Student: What surface does this nanobody cover? The target is a polynucleotide kinase (PNKP) phosphatase domain-containing protein from Methylophaga aminisulfidivorans.

Target sequence: MTDKPLYIFDIDGTLANIEHRLHFIKSEKQDWESFNKECFYDQPYKDICFLAMSLMMSSDVYFFTGRMDKPEDEVRINTWKWLERNLNSYIDEERLVMRANSDYRPDDIVKEEMYKNMLQEDKDRLICVFDDRQRVVDMWRSIGVRCLQVKEGDY

Starting nanobody: QVQLVESVGGLVQPGDSLRLSCAASGPTAIVARMAWFRQVPGKEREFVSHIKKLGETEYADSVEGRFTISRDSAKRTVYLQMNTLAPEDTAAYYCAAAYFFREATRSPSDYASWGQGTLVTVSS

Here is the predicted structure of the unmutated complex.
């Protein structure tokens, strides 16, 4: 298993369409609780989810997300259940790597730290990352990791 | 990296109970799994128990039924409740944290961060 290819997928904007809940945080009075709790109802980007399902058949697939692991809003468990439902597969919850509660740093900083915390042998078998946010894509490429930008976004 | 600080252990008698705690600190730590290991001088560290973020637990056969691992996510603290202690439980107990591991299990090499250890002595 140590020689299996490894892939990383972002969630928001890559696997999950979050448009239906953006209004909670784009107003002057941001409602992060509602925004977080509605993540269970995100519609999948079916094409990217199918790609992830296909890769899972022969590879290790991890999910790095900027979603904050806020227990009172049940973000981690709802994200994990969303993944299992939309990828039609059992997923070890440790494959889901989330922003720590109360970590407000930019997405690129948080995701670079997630990468640095990987075991070296997992870094060595990483084939590429899928992400949509330009800031994050630029970060991955700056540290020598191939990143496939699934769509152009600036959020 | 996360810093781990175990509570003070103790000297107890056979049949007694003891509760250890381990507080995790660090502004950026993302911890997938917390575990307890123990070590008798001259032997390798041995797995005692782990708990995953969503609450799944596992125990070494030698402690199952007597020890209980739990966590308080808000306090970033893991606990080990040790009941029915016996002299063979005498050891240095270590808290450990794993970040992003494939099916990490019972090997110390699967854990990235370690506490300094705390001594538990069960007298005869």
């Amino acid at each position: 298993m140590t020689d299996k290819p490894l892939y990383i997928f972002d969630i928001d904007g890559t696997l999950a369409n979050i448009e239906h809940r953006l209004h909670f945080i784009k107003s002057e009075k941001q409602d992060w609780e509602s925004f977080n709790k509605e993540c269970f109802y995100d519609q999948p980007y079916k094409d990217i989810c199918f790609l992830a399902m296909s890769l899972m058949m022969s590879s290790d697939v991890y999910f790095f997300t900027g979603r904050m692991d806020k227990p009172e809003d049940e973000v981690r468990i709802n994200t994990w259940k969303w993944l299992e439902r939309n990828l039609n597969s059992y997923i070890d919850e440790e494959r889901l790597v989330m922003r720590a509660n109360s970590d407000y740093r930019p997405d690129d900083i948080v995701k670079e730290e997630m990468y640095k915390n990987m075991l070296q042998e997992d870094k060595d078998r990483l084939i590429c990352v899928f992400d949509d946010r330009q800031r994050v894509v630029d970060m991955w490429r700056s540290i020598g990791v191939r990143c496939l930008q699934v769509k152009e976004g600036d959020y | 990296q996360v810093q781990l600080v175990e509570s003070v252990g103790g000297l107890v008698q056979p049949g007694d109970s003891l509760r250890l705690s381990c507080a995790a600190s660090g502004p950026t730590a993302i911890v997938a799994r917390m575990a307890w290991f123990r070590q008798v001088p001259g032997k390798e560290r041995e797995f005692v128990s782990h708990i995953k973020k969503l609450g799944e637990t596992e125990y070494a056969d030698s402690v199952e039924g007597r020890f209980t691992i739990s966590r308080d996510s808000a306090k970033r603290t893991v606990y080990l409740q040790m009941n029915t202690l016996a002299p063979e439980d005498t050891a240095a107990y270590y808290c450990a944290a794993a970040y992003f591991f494939r099916e990490a299990t019972r090997s110390p090499s699967d854990y990235a961060s370690w506490g300094q250890g705390t001594l538990v002595t069960v007298s005869s």

Tutor: It covers a patch of helices, strands and loops, including the target's acidic Asp92, Glu93, Glu94, Glu121 and Asp122 and its aromatic Tyr62 and Trp80. Numbering runs sequentially along each chain, without an antibody scheme. All the complexes are models, so structures and outcomes alike are computed rather than measured.

Student: What comes of p.Glu56Ser in CDR2 together with p.Asp110Ser in CDR3? Neither original residue has a steady target contact.

Tutor: The pair is expected to enhance affinity, and this variant becomes the incumbent, the best design so far and the base for further mutations. Ser56 grazes the target's Glu93, Ser110 stays out of contact, and binder Phe100 gains packing against the target's Tyr62 and Phe64. Shedding negative charge may suit this acidic surface, though neither mutation can be credited alone.

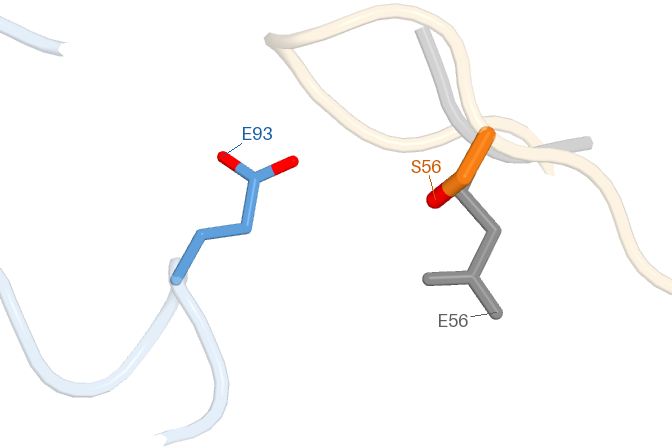
The p.Glu56Ser site near target Glu93, with the old side chain gray, the new one orange and target residues blue, as in all the close-ups. In every panel, a dashed line is a polar contact in that particular model; the text goes by what most predictions agree on, which may be fewer bonds.

Student: In CDR3, Arg102 forms salt bridges with the target's Glu121 and Asp122, rests against Leu119 and lies near the like-charged Arg125. How does p.Arg102Asn fare?

Tutor: It is predicted to weaken binding greatly, and the model cannot place the nanobody with confidence. Short, neutral asparagine presumably cannot replace arginine's pairing with those acids.

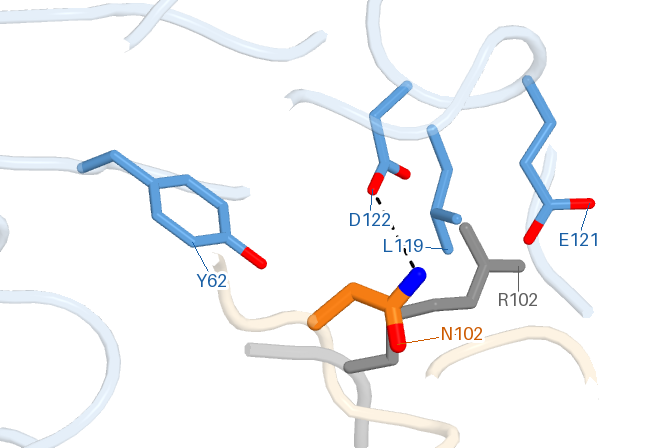
The p.Arg102Asn site with target Tyr62, Leu119, Glu121 and Asp122.

Student: And p.Phe100His with p.Arg102His? Arg102 has those same contacts, while Phe100 lies against the target's Tyr62, Phe64, Met118 and Asp122.

Tutor: That is a predicted loss. His100 hydrogen-bonds to the backbone of the target's Asn117 and Leu119 and touches Met118 and Leu119, while His102 touches Leu119 and hydrogen-bonds to Glu121. These bonds probably fail to repay the lost salt bridges and aromatic packing, but each mutation's share is unknown.

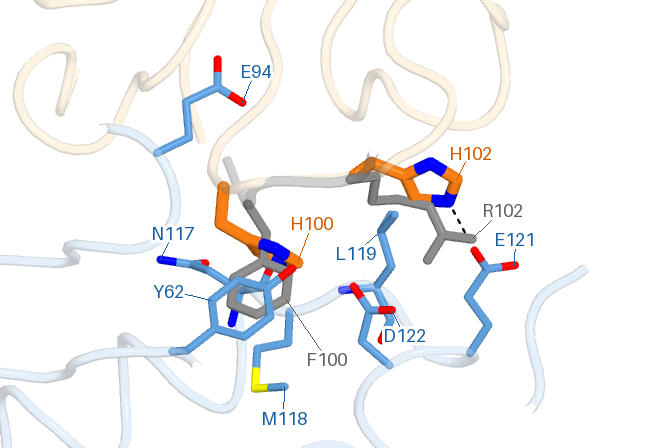
The p.Phe100His and p.Arg102His sites amid target residues including Tyr62, Met118, Leu119, Glu121 and Asp122.

Student: What about p.Lys52Leu with p.Phe101Ile? In CDR2, Lys52 forms a salt bridge with the target's Asp92 and leans on Glu93 and Glu94. In CDR3, Phe101 nestles against the target's Tyr62, Asp92, Glu94 and Arg95, with a backbone hydrogen bond to Tyr62.

Tutor: Together they are computed to be highly unfavorable. No reliable pose emerges. A charge and an aromatic ring disappear at once, and either could be responsible.

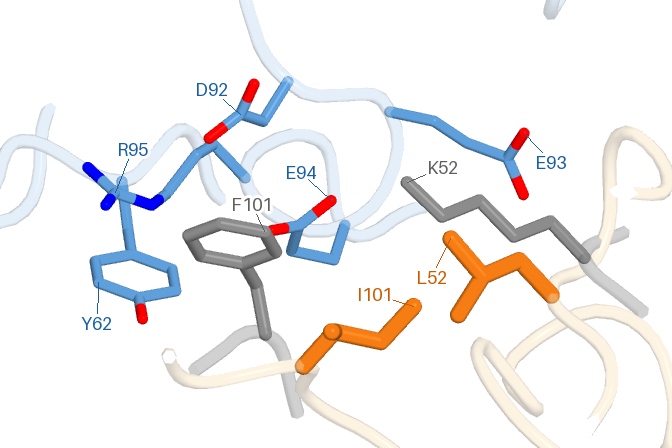
The p.Lys52Leu and p.Phe101Ile sites with target Tyr62, Asp92, Glu93, Glu94 and Arg95.

Student: Suppose only that ring against the target's Tyr62 and Arg95 changes, with p.Phe101Leu?

Tutor: This is expected to reduce affinity sharply, again leaving the pose uncertain. Leucine is hydrophobic too, so the site seems to need something more specific, perhaps phenylalanine's flat shape.

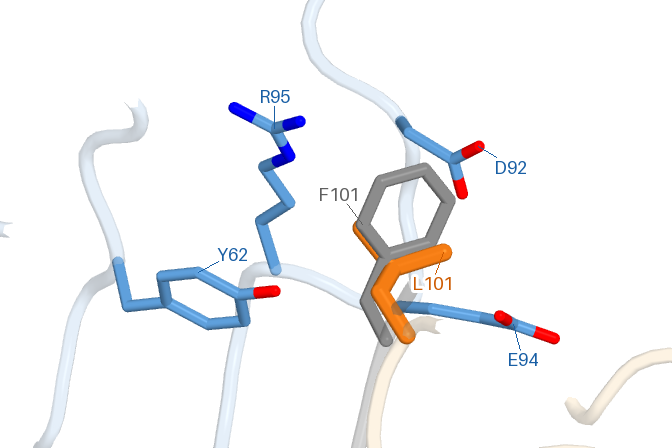
The p.Phe101Leu site with target Tyr62, Asp92, Glu94 and Arg95.

Student: Lys53 in CDR2 rests against the target's Arg76. What does p.Lys53Gln do?

Tutor: Predicted binding is essentially unchanged, so the incumbent stays. Gln53 keeps that contact and hydrogen-bonds to the target's Asp69, while binder Ile30 picks up packing on the target's Met98 and Ala100. Positive charge appears dispensable here, and extra contacts need not mean a gain.

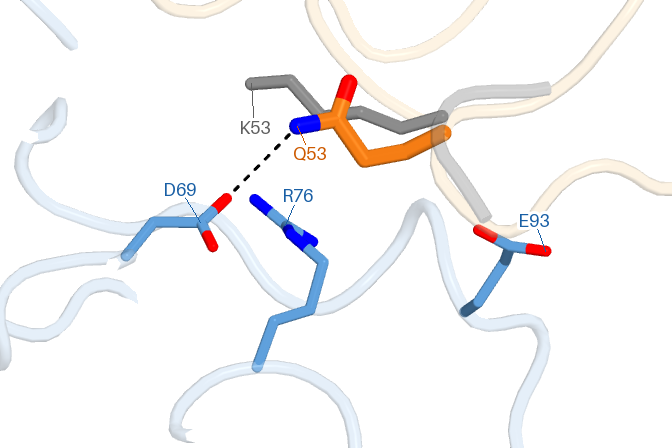
The p.Lys53Gln site with target Asp69, Arg76 and Glu93.

Student: Glu103 in CDR3 sits near the target's Asp60, which is also negative. What happens with p.Glu103Arg?

Tutor: It is predicted to boost binding greatly, giving a new incumbent. Arg103 only brushes the target's Thr2, and the binder's framework Arg76 gains a hydrogen bond to the backbone of the target's Asn101. Since Arg103 forms no salt bridge, the likely benefit is relief of repulsion and a better overall charge match.

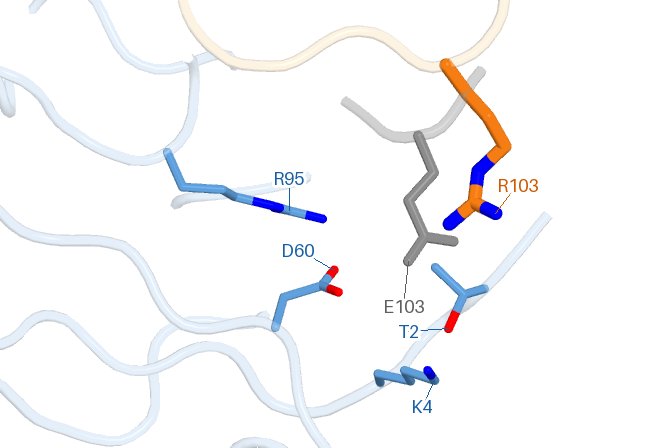
The p.Glu103Arg site with target Thr2, Lys4, Asp60 and Arg95.

Student: In CDR1, Ile30 now packs against the target's Met114 and Asn117. How about p.Ile30Pro?

Tutor: The result is a large predicted loss. Pro30 merely skims the target's Met98, and binder Pro27 and Ala29 lose their packing too, although binder Lys53 gains a salt bridge to the target's Asp69. Isoleucine's nonpolar bulk may hold this loop against the helix.

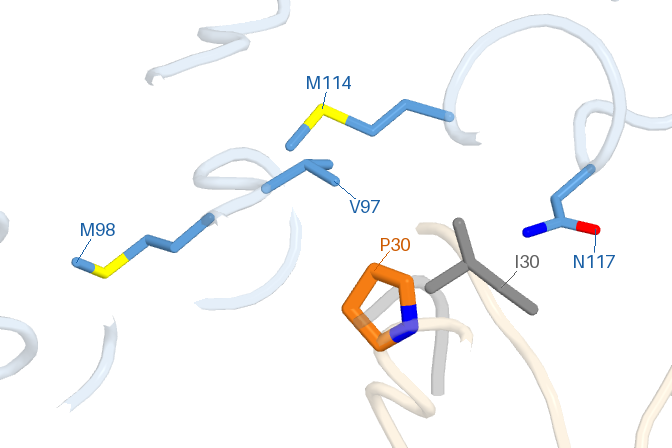
The p.Ile30Pro site with target Val97, Met98, Met114 and Asn117.

Student: What if Phe101, lying against the target's Tyr62, Asp92, Glu94 and Arg95, acquires a hydroxyl through p.Phe101Tyr?

Tutor: That is predicted to diminish binding severely. Tyr101 keeps the same partners and the backbone hydrogen bond, so its own contacts don't explain the result. Elsewhere some contacts form, while binder Pro27, Ile30 and Lys52 lose packing. Perhaps even a hydroxyl disturbs how the nanobody sits.

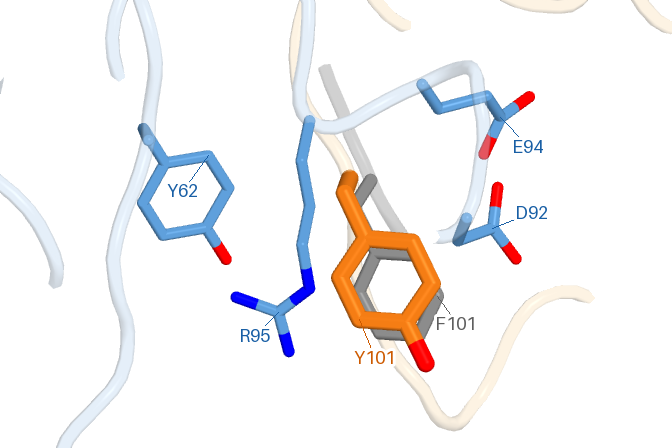
The p.Phe101Tyr site with target Tyr62, Asp92, Glu94 and Arg95.

Student: That same phenylalanine touches the target's acidic Asp92 and Glu94. What is the outcome for p.Phe101Lys?

Tutor: It is computed to be strongly unfavorable. Lys101 retains the contacts and adds a salt bridge to the target's Asp92, while binder Ala29 leaves the target's Ala100. The contacts offer little explanation, but with leucine and tyrosine also faring poorly, I infer that phenylalanine's particular shape and nonpolar character matter.

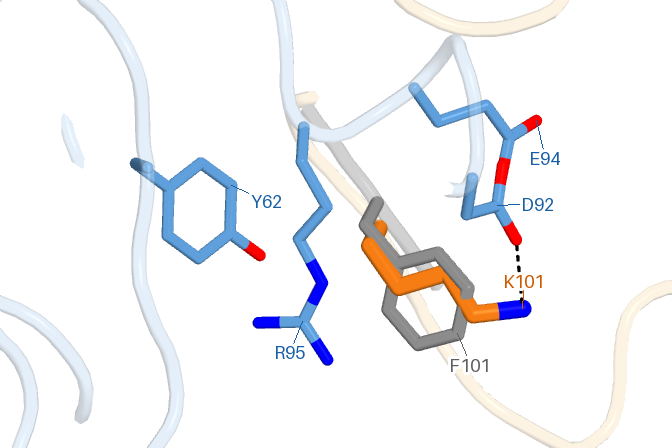
The p.Phe101Lys site with target Tyr62, Asp92, Glu94 and Arg95.

Student: Returning to Ile30, against the target's Met114 and Asn117, what does p.Ile30Ser bring?

Tutor: It is expected to reduce affinity substantially. Ser30 hydrogen-bonds to the backbone of the target's Met98 instead, and binder Pro27 and Ala29 again lose their packing. Serine and proline both give up the helix contacts, suggesting that missing hydrophobic bulk is the shared problem.

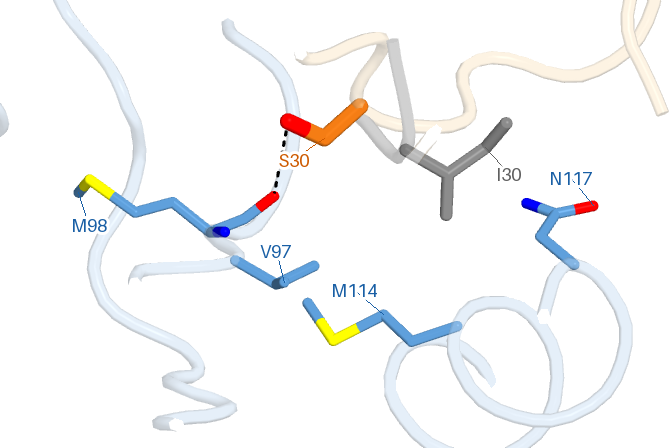
The p.Ile30Ser site with target Val97, Met98, Met114 and Asn117.

Student: In the incumbent, Phe100 contacts the target's Tyr62, Phe64, Val97, Asn117 and Met118. What about p.Phe100Leu?

Tutor: This is predicted to strengthen binding, and the variant takes over as incumbent. Leu100 sits against the target's Tyr62, Met118 and Asp122. Binder Pro27 gains contact with the target's Asn117, and binder Ala29 moves from the target's Ala100 to Met114. A smaller hydrophobic side chain may let CDR1 settle better against the helix.

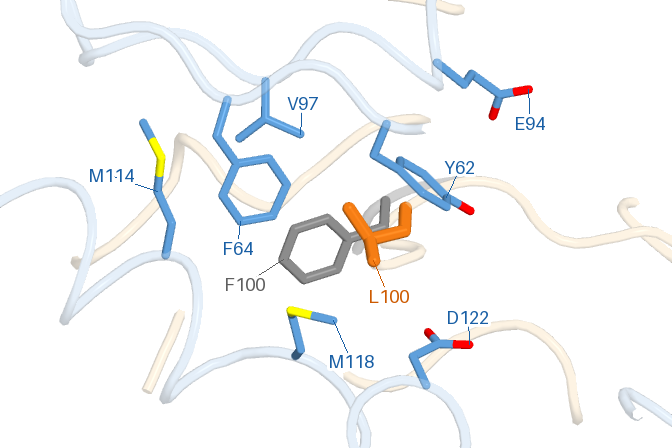
The p.Phe100Leu site amid target residues including Tyr62, Phe64, Val97, Met118 and Asp122.

Student: How do p.Pro27Asn and p.Ala32Asn fare together in CDR1? Pro27 touches the target's Glu113 and Asn117, and Ala32 touches its Glu94.

Tutor: They bring a steep predicted loss. The pose shifts, leaving Asn27 without a steady contact, though Asn32 still meets the target's Glu94. Binder Ala29 and Ile30 both lose the target's Met114. Removing proline's rigidity or crowding position 32 could unseat the loop, and this variant cannot distinguish the two.

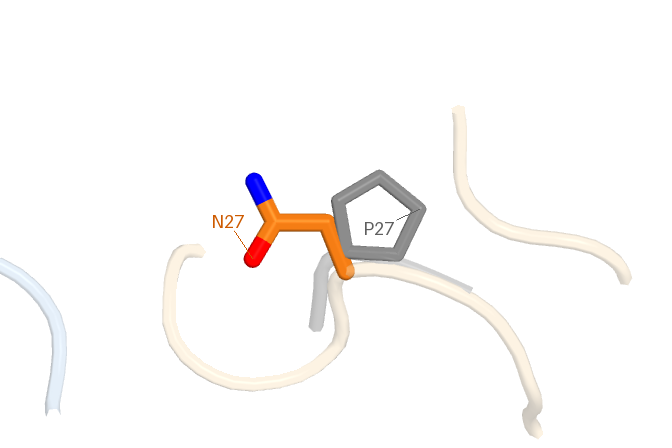
The p.Pro27Asn site, with the earlier binder overlaid on the new pose and no target residue near enough to draw.

Student: What if p.Lys52Asn alone replaces the lysine that pairs with the target's Asp92 and lies along Glu93 and Glu94?

Tutor: It is predicted to weaken binding drastically, and no dependable pose is found. Asparagine can hydrogen-bond, but it probably lacks the reach and charge these acids call for.

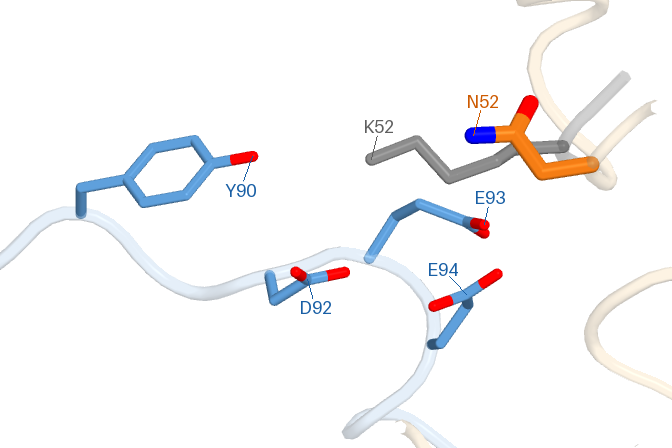
The p.Lys52Asn site with target Tyr90, Asp92, Glu93 and Glu94.

Student: And p.Lys52His, at that same salt bridge to the target's Asp92?

Tutor: It is computed to be very unfavorable, with the nanobody's placement again unresolved. Histidine is shorter than lysine and mostly uncharged at neutral pH, so, like asparagine, it would likely fail to sustain the salt bridge.

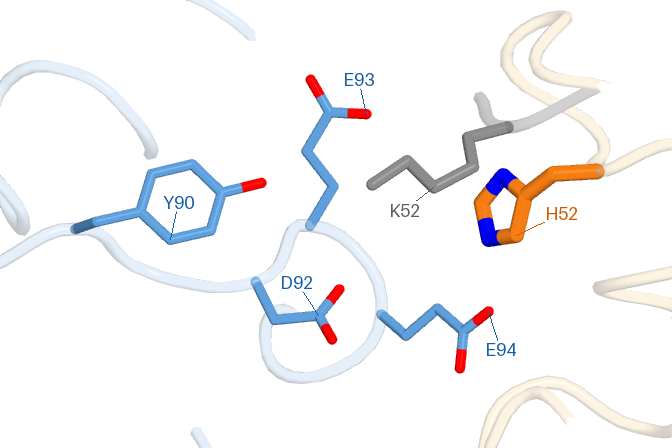
The p.Lys52His site with target Tyr90, Asp92, Glu93 and Glu94.

Student: Which design comes out best overall?

Tutor: The one carrying p.Glu56Ser, p.Asp110Ser, p.Glu103Arg and p.Phe100Leu. It shows a large predicted gain over the start, with a confidently modelled interface.

Final nanobody: QVQLVESVGGLVQPGDSLRLSCAASGPTAIVARMAWFRQVPGKEREFVSHIKKLGSTEYADSVEGRFTISRDSAKRTVYLQMNTLAPEDTAAYYCAAAYLFRRATRSPSSYASWGQGTLVTVSS

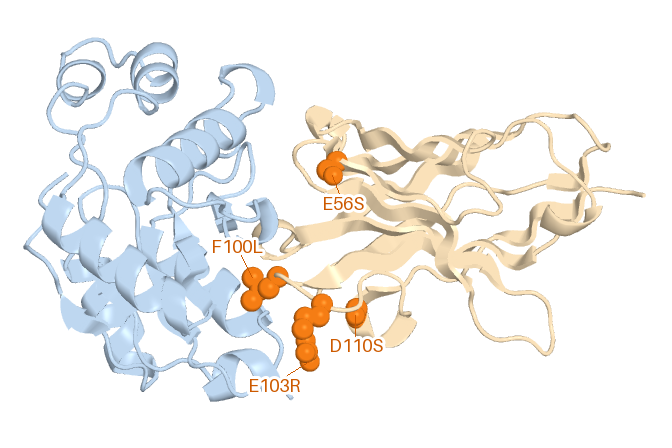
The whole final complex, with the target pale blue, the binder pale orange and side chains that differ from the start shown as orange spheres.

Student: So what does this target want from a binder?

Tutor: The predictions favor long, positive side chains facing its acids: binder Lys52 at the target's Asp92, and binder Arg102 at its Glu121 and Asp122. They also favor well-fitted hydrophobic residues, with binder Phe101 against the target's Tyr62 and Arg95, Leu100 against its Tyr62 and Met118, and Ile30 against its Met114. Binder Arg33, paired with the target's Glu94, and Leu54, against its Ile77 and Trp80, also sit in the interface, though their importance is untested. Binder position 53 accepts lysine or glutamine.

On the binder, the predictions argue against an acid at 103, and less certainly against acids at 56 and 110. They also discourage changing Pro27 and Ala32 together to asparagine, shrinking Ile30, neutralizing Lys52 or Arg102, and replacing Phe101, even when the substitute offers a new hydrogen bond or salt bridge.